Target, a bacterial Fido domain-containing protein: MKVNYVVIDEVFAIHERMLNIGGGRQGIRDFTLIHSAIERPKATFAQKDLYPSIWLKAAAIIQSLVRNHLFNDGNKRTALATTVRFLHINGYKIAASHKEIVDFTLNIQKKNFHFEDISTWLKKNSCRVQPCKANIFRAAARGS

Starting design, a 67-residue minibinder: QNPLSAFFRPGDEASDAFAVRLALFAFEGSGKSPEEIAEAFAREFGLTPSQRRLVEAALREAEAEER

This is the structural model for those sequences.
Amino acid sequence: MKVNYVVIDEVFAIHERMLNIGGGRQGIRDFTLIHSAIERPKATFAQKDLYPSIWLKAAAIIQSLVRNHLFNDGNKRTALATTVRFLHINGYKIAASHKEIVDFTLNIQKKNFHFEDISTWLKKNSCRVQPCKANIFRAAARGS
Amino acid sequence: QNPLSAFFRPGDEASDAFAVRLALFAFEGSGKSPEEIAEAFAREFGLTPSQRRLVEAALREAEAEER
């Protein structure tokens, strides 16, 4: 399985842009932890992938970005945007509502989710990005 | 330099969904109107006019649901 990874320059650009748009104080609190968070999904042990699924890799990213104080402001926004980007470049999108994603992030932040709960949520609430012709045809068939 | 300028492909449903998601994250708690966010988002991420309209519509729906 070939996995496409978000690079640290994208994370900094996402953070800067999101704050320019929606507000908040610019600034990096801990560059080393940001770098560690972005490298975490690539980790191996004994030449085996420590996070062998897209869902475990995404969970590693969002957990690290949400639970650490990496930026002055915009930590949750940056964590969510980075996670959505990671899924997107690997062929997935989160299908949950905005409110459900926000609640999911709060559960991570409050440590109500163990690591496996995070990956399970992402797997259950994501779908492939390719258009679903069945949904389009089902809606049209009902209208005819 | 904007390393994100290639994030959003015109006419690609996945790119449009991605843009809407990020715009919602920027909108929440901002205190700005959907129009202000959509304009700034389009400028910062290089959206097409059709993507900007899509983003603004999604933000207006989110604003209306909070009432």
């Amino acid at each position: 399985m070939k996995v496409n990874y978000v690079v640290i320059d994208e994370v900094f650009a996402i953070h800067e842009r999101m704050l320019n748009i929606g507000g908040g104080r610019q600034g990096i609190r801990d560059f080393t932890l940001i770098h560690s968070a972005i490298e975490r999904p690539k980790a191996t042990f004994a030449q085996k992938d420590l996070y062998p699924s897209i869902w475990l890799k995404a969970a590693a990213i969002i957990q690290s970005l949400v639970r650490n104080h990496l930026f002055n402001d915009g930590n949750k926004r940056t964590a969510l945007a980075t996670t959505v980007r990671f899924l997107h470049i690997n062929g997935y999108k989160i299908a949950a509502s905005h409110k459900e994603i926000v609640d999911f992030t709060l559960n991570i932040q409050k440590k109500n989710f163990h690591f496996e709960d995070i990956s399970t949520w992402l797997k259950k609430n994501s779908c492939r990005v390719q258009p679903c012709k069945a949904n389009i045809f089902r809606a049209a068939a009902r209208g005819s | 330099q904007n390393p994100l300028s290639a994030f959003f492909r015109p006419g690609d449903e996945a790119s449009d969904a991605f843009a809407v998601r990020l715009a919602l994250f920027a909108f929440e708690g901002s205190g700005k109107s959907p129009e202000e966010i959509a304009e700034a988002f389009a400028r910062e991420f290089g959206l097409t006019p059709s993507q900007r309209r899509l983003v603004e519509a999604a933000l207006r729906e989110a604003e209306a649901e909070e009432r």

The site is largely helical, with a nonpolar patch (target I14, M18, I21, L80, A81, V84 and I101) bordered by target R17, R85, H88 and H98. The binder covers it mainly with its second and third helices and its N-terminal segment. All structures and binding outcomes here are computer predictions, not measurements. Changes always refer to binder residues, and each mutant is built on and compared with the best design so far.

## Mutant 1

R21W+F25M alters helix 2. R21 touches target V84 and I101 and hydrogen-bonds to the backbone of target I94 and A96; F25 lies against target L80, A81, V84, H98 and I101. The pair is predicted to weaken binding greatly. W21 forms neither hydrogen bond and M25 reaches only target L80, so the helix probably loses polar and nonpolar support together.

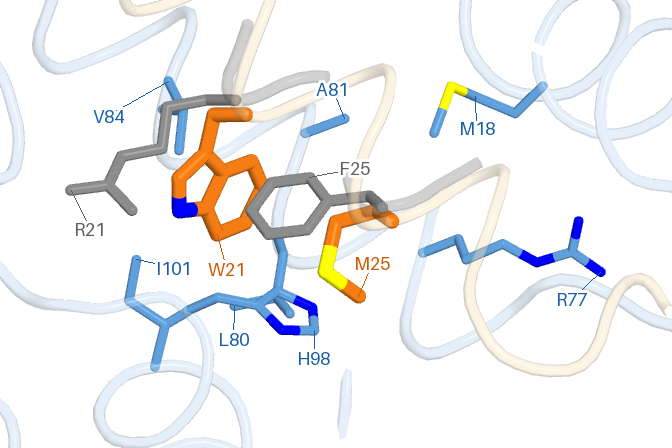
R21W+F25M near target L80, V84 and I101, with old side chains gray, new ones orange and target residues blue. Dashes in these pictures mark polar contacts in a single prediction; the description keeps to bonds found in a majority of the models.

## Mutant 2

P3T+A14E+L24E replaces residues touching target A13, V129 and H98, respectively. Predicted binding is severely impaired, and no reliable pose emerges. Placing glutamates at two nonpolar contacts may be costly, since charged groups resist burial.

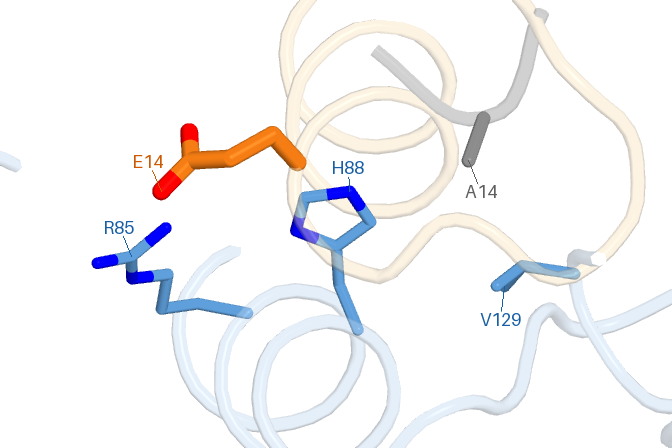
A14E, laid onto the earlier pose, near target R85, H88 and V129.

## Mutant 3

Q1E+R21F+A64E changes two residues without stable target contacts, along with the arginine bonded to the target backbone. The mutant is predicted to bind far more weakly, and its placement is uncertain. Phenylalanine keeps much of arginine's bulk without its hydrogen bonds, a possible cause that is not tested alone.

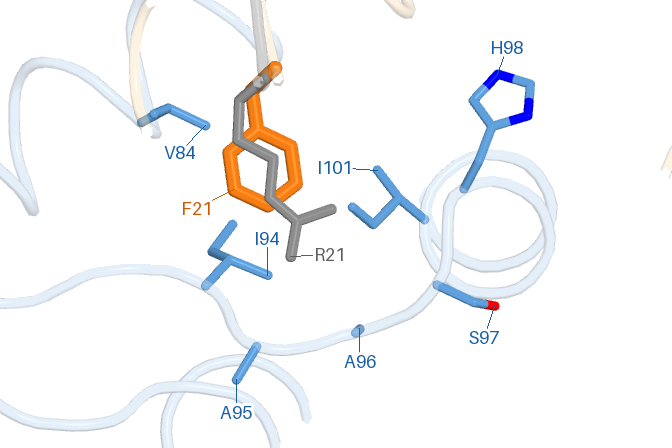
R21F near target V84, I94, A96 and I101.

## Mutant 4

F25W+F41W enlarges the ring beside target L80, A81 and V84 and the helix 3 ring against target I21. This is predicted to impair binding severely, leaving no dependable pose. One or both tryptophans may be too large for the space available.

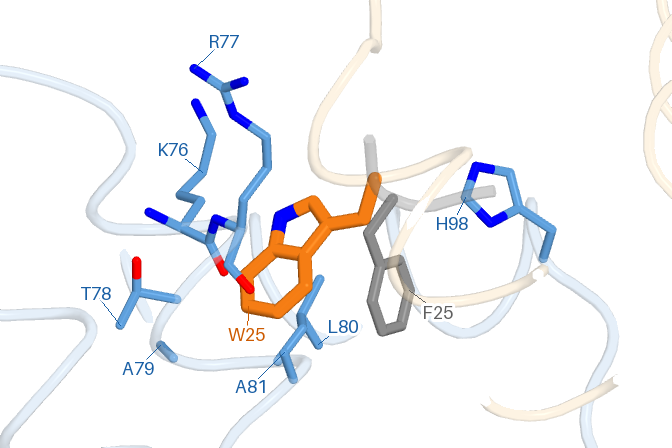
F25W, laid onto the earlier pose, near target R77, L80, A81 and H98.

## Mutant 5

In F7Y+F25M+A26I, the original F7 touches target E10, I14 and R85, F25 covers the patch around target L80, and A26 meets target M18 and I21. Binding is predicted to weaken sharply. Y7 hydrogen-bonds to target E10 but leaves I14, M25 trades target I101 for M18, I26 keeps both partners, and binder S30 leaves target G22. These modest differences do not explain so large a loss.

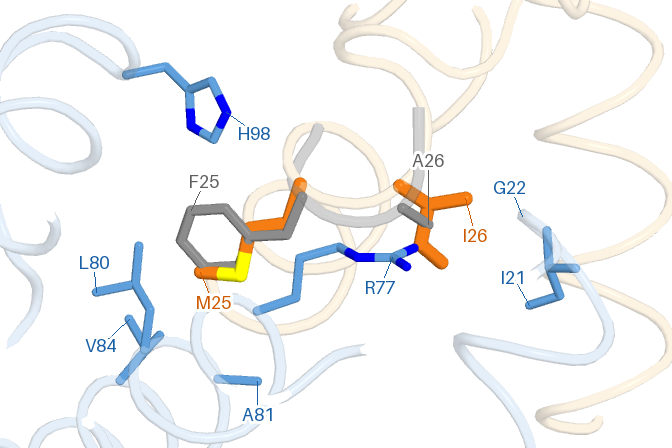
F25M+A26I near target I21, L80, A81 and V84.

## Mutant 6

E13F+F25W changes a glutamate that only grazes target K93 and the phenylalanine over target L80. The combination is predicted to weaken binding greatly and yields no trustworthy pose. Sharing F25W with mutant 4, it adds to the suspicion that tryptophan is too bulky here.

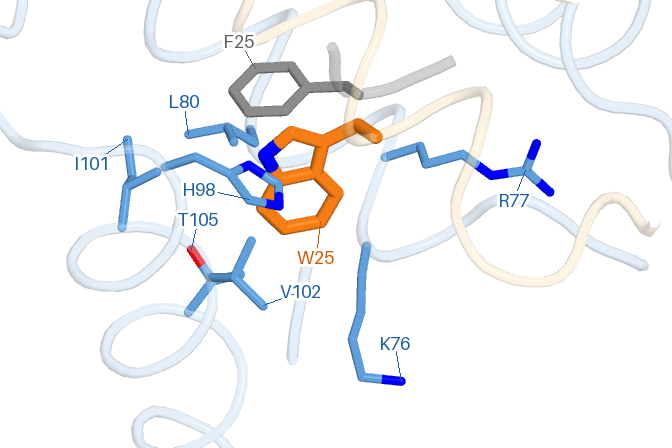
F25W near target L80, H98, I101 and T105.

## Mutant 7

F7N+E28F+E44D replaces the ring against target E10, I14 and R85, a hydrogen-bond partner of target H98, and a glutamate that salt-bridges target R17 while lying along R17, N20 and I21. The changes are predicted to impair binding. N7 has no stable contact, F28 merely rests on target H98, and D44 keeps only the salt bridge. These losses apparently outweigh new bonds from binder E13 to target K93 and binder A14 to target H88.

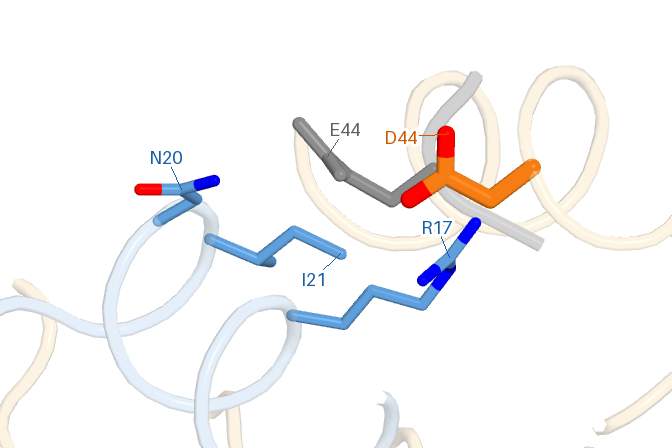
E44D beside target R17, N20 and I21.

## Mutant 8

F18Y+E44K adds a hydroxyl to the ring touching target V84, R85 and H88, and reverses the charge paired with target R17. Predicted binding falls steeply, with no settled pose. Repulsion between K44 and that arginine is plausible, though the tyrosine may also contribute.

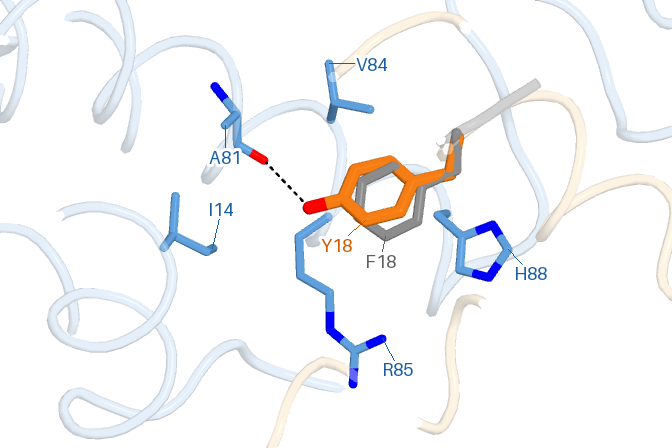
F18Y near target V84, R85 and H88.

## Mutant 9

E28F+K32R alters two loop residues that hydrogen-bond to target H98 and the backbone of target I21, respectively. Much weaker binding is predicted. The pose shifts: R32 keeps its bond and touches target G22, but F28 only brushes target R77 and H98. The ring seems a poor substitute for the glutamate's hydrogen bond.

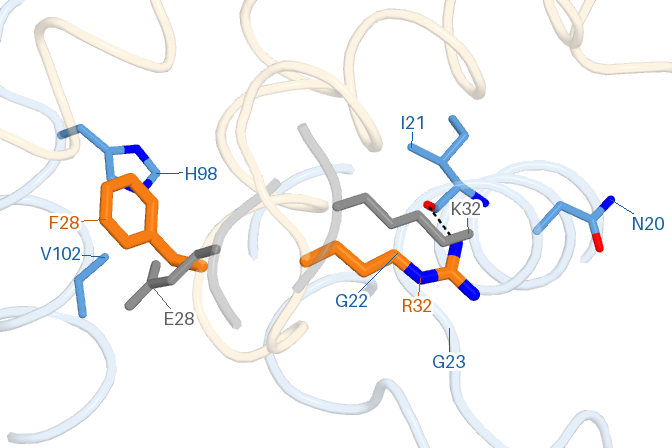
E28F+K32R near target I21, G22 and H98.

## Mutant 10

F7Y+A64E changes the ring against target E10, I14 and R85 and a helix 4 alanine with no lasting target contact. The pair is predicted to strengthen binding and becomes the best design so far. Y7 keeps all three partners and adds hydrogen bonds to target E10 and R85, while E64 stays off the interface. The hydroxyl likely suits this charged edge, although A64E could help indirectly, and F7Y brought no net gain in mutant 5.

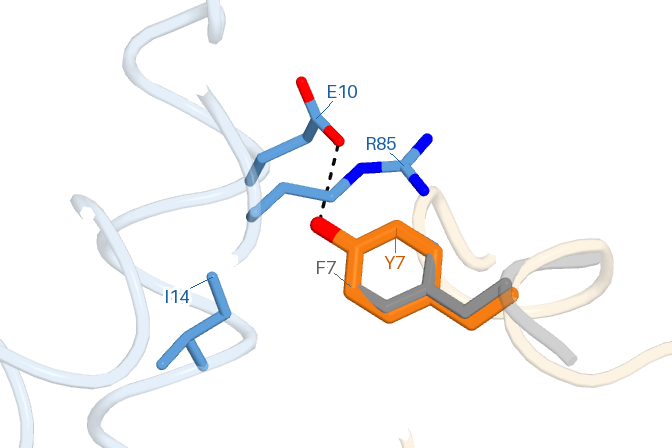
F7Y beside target E10, I14 and R85.

## Mutant 11

L4I+E44F replaces a leucine touching target A13, I14 and R17 and the glutamate bonded to target R17 and N20. The mutant is predicted to bind far less well. I4 loses target R17; F44 keeps the packing and backbone hydrogen bond but loses the salt bridge and the bond to target N20. Nonpolar contact alone is probably insufficient beside this arginine.

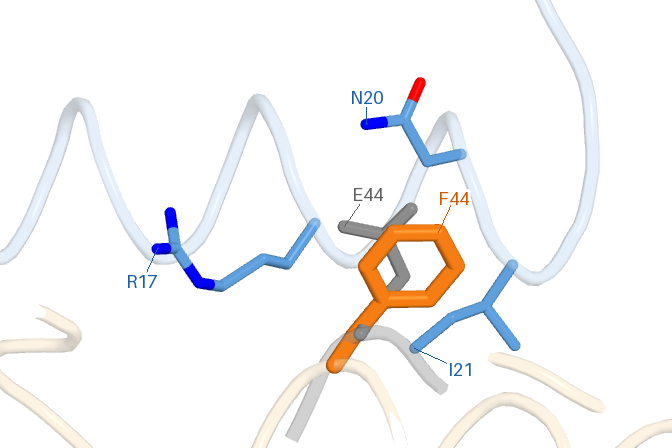
E44F beside target R17, N20 and I21.

## Mutant 12

F18N+R21I+A26Y alters helix 2, where F18 meets target V84, R85 and H88, R21 bonds to the target backbone, and A26 touches target M18 and I21. It is predicted to impair binding greatly. In a shifted pose, N18 retains only target V84, I21 of the binder retains only target I101, and Y26 touches target I21, G22 and R77. Binder Y7 also loses its bond to target E10. New polar contacts with target H88 and K93 apparently cannot offset the disturbed packing.

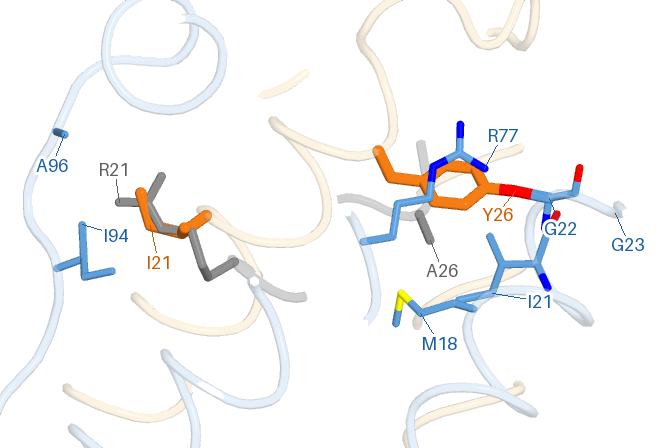
R21I+A26Y near target M18, I21, R77 and I94.

## Mutant 13

L4K+A14Q+E28D changes the leucine against target A13, I14 and R17, the alanine against target V129, and the glutamate bonded to target H98. Binding is predicted to weaken drastically, and the binder cannot be placed reliably. A lysine on nonpolar surface near target R17 may be unfavorable, and aspartate may fall short of the histidine.

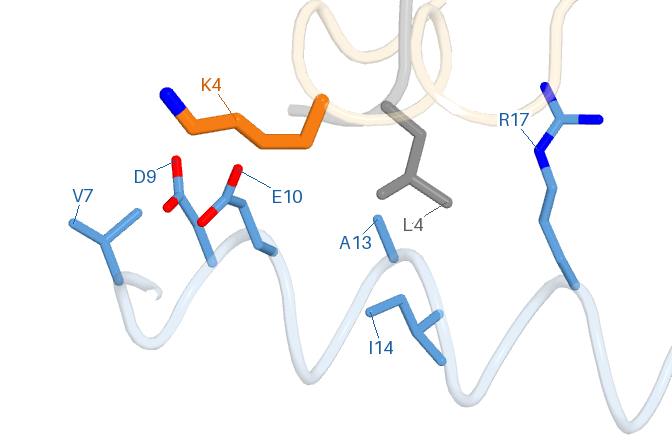
L4K near target A13, I14 and R17.

## Mutant 14

P10S+R21A+A26I replaces a proline without a stable contact, the arginine bonded to target I94 and A96, and the alanine against target M18 and I21. The combination is predicted to improve binding and is carried forward.

The pose shifts. S10 hydrogen-bonds to target K93, A21 sits against target H98 and I101, and binder I26 keeps both partners. Binder P3 and L4 gain target R85, while L4 leaves target A13 and I14 and binder Y7 loses its bond to target E10. The arginine's bonds are thus dispensable in this combination. Unlike the larger replacements, alanine may let helix 2 settle differently, though no change is isolated.

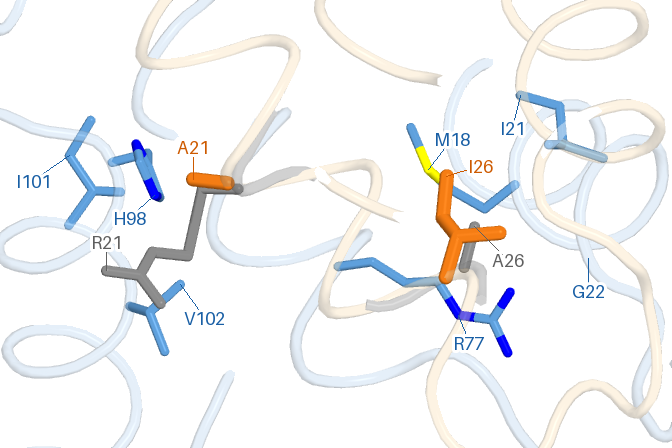
R21A+A26I, with the old binder laid onto the new pose, near target M18, I21, H98 and I101.

## Mutant 15

R9Q+F25M changes an arginine with no lasting target contact and a phenylalanine that now touches target K76, L80, V102, T105 and L106. It is predicted to strengthen binding, making it the best design so far. M25 meets target K76, R77, L80 and T105, binder L24 regains target H98, and Q9 stays off the interface. Flexible methionine may suit the shifted pose better than the original one of mutants 1 and 5, but R9Q may also contribute.

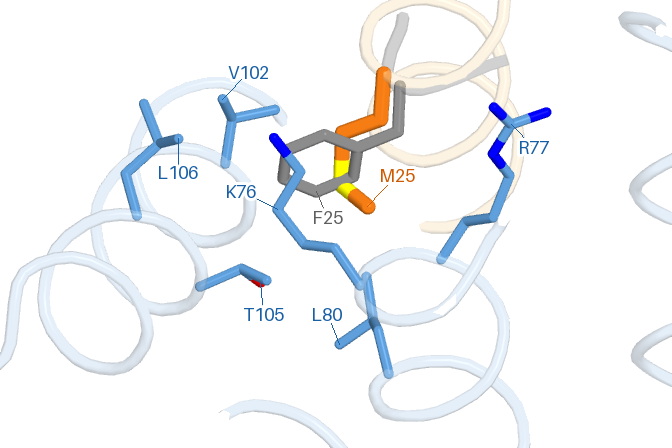
F25M near target K76, R77, L80 and T105.

## Mutant 16

Y7N+S10P+I26D replaces the tyrosine now against target V84, H88 and K93, the serine bonded to target K93, and the isoleucine against target I21. Predicted binding is greatly impaired. Both N7 and P10 lose target K93, and D26 exchanges target I21 for a salt bridge with target K76. That bridge probably cannot repay the lost packing and hydrogen bond.

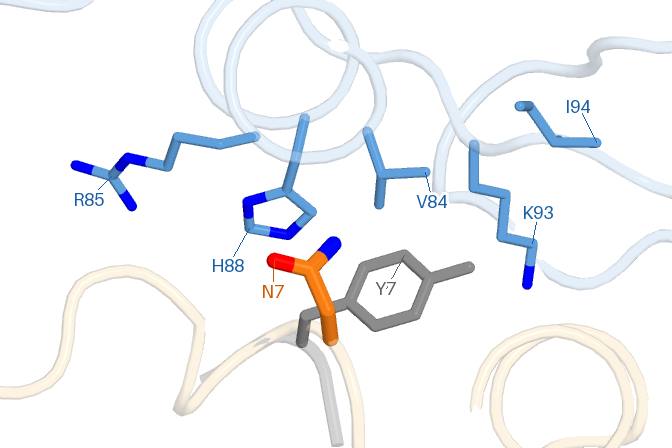
Y7N near target V84, H88 and K93.

## Mutant 17

L4K+A17Q changes residues resting on target R85 and S97, respectively. The pair is predicted to weaken binding. Q17 keeps its partner and adds hydrogen bonds to target H98, but K4 only skims target R17, and binder Q1 and P3 lose their hold on target R17, E10 and A13. Loosening of the N-terminus, perhaps through charge repulsion, may outweigh the new bonds.

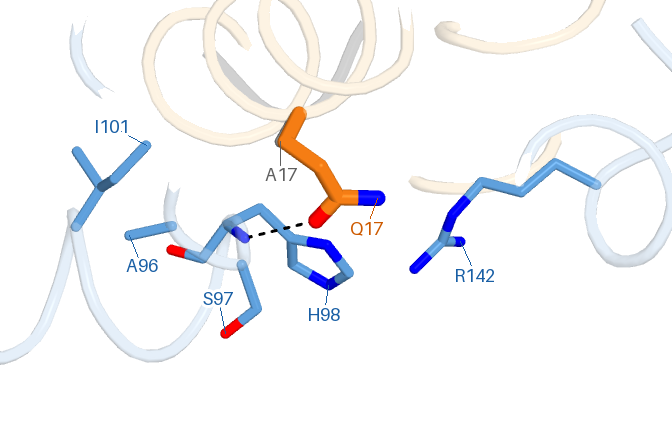
A17Q near target S97 and H98.

## Mutant 18

In F18I+L22Y+A40I, the original F18 covers target L80, A81 and V84, L22 touches target M18 and R77, and A40 meets target I21. The changes are predicted to impair binding severely. Binder I18 turns to target I94 and I101, Y22 takes over target L80 and A81, and I40 scarcely reaches target I21. Binder E44 also loses its packing against target R17, suggesting that the reshaped side chains unsettle both helices.

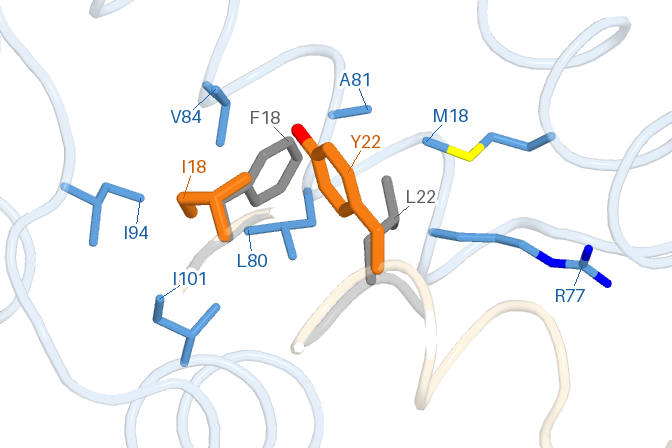
F18I+L22Y near target M18, L80, A81, V84 and I101.

## What the predictions favor

The overall best design is mutant 15: QNPLSAYFQSGDEASDAFAVALALMIFEGSGKSPEEIAEAFAREFGLTPSQRRLVEAALREAEEEER

It carries F7Y+R9Q+P10S+R21A+F25M+A26I+A64E, has a confidently modelled interface, and is predicted to bind far more strongly than the starting design.

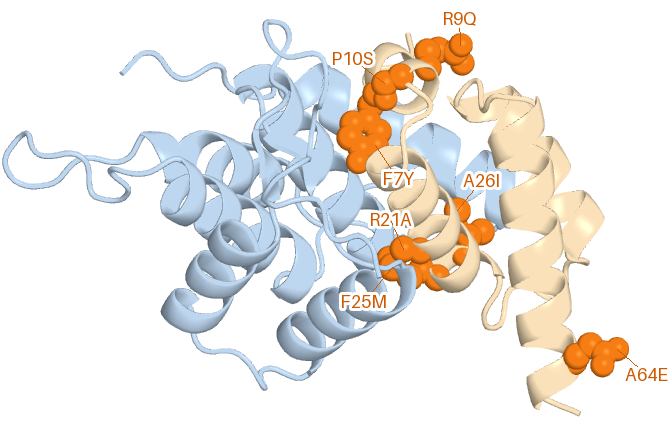
The final complex, with the target pale blue, the binder pale orange and side chains that differ from the start as orange spheres.

The predictions favor nonpolar coverage of two neighboring surfaces. Binder F18, L22 and M25 cover the target helix bearing R77, L80, A81 and V84, while binder I26, A40, F41 and F45 surround target I21. A small residue at binder position 21 fits against target H98 and I101.

At the edges, they favor glutamate at binder position 44, bonding to target R17 and N20, tyrosine at 7 against target V84, H88 and K93, and binder S10 and D12 as polar partners for target K93. Binder P3 and L4 hold the N-terminus against target R85.

Changes to avoid include bulky replacements at binder position 21, tryptophan at 25, lysine at 4, asparagine at 7, phenylalanine at 28, aspartate or tyrosine at 26, and replacing F18 or E44. Each appears only alongside other changes, so these cautions are inferences, and a side chain disfavored in one pose may suit another.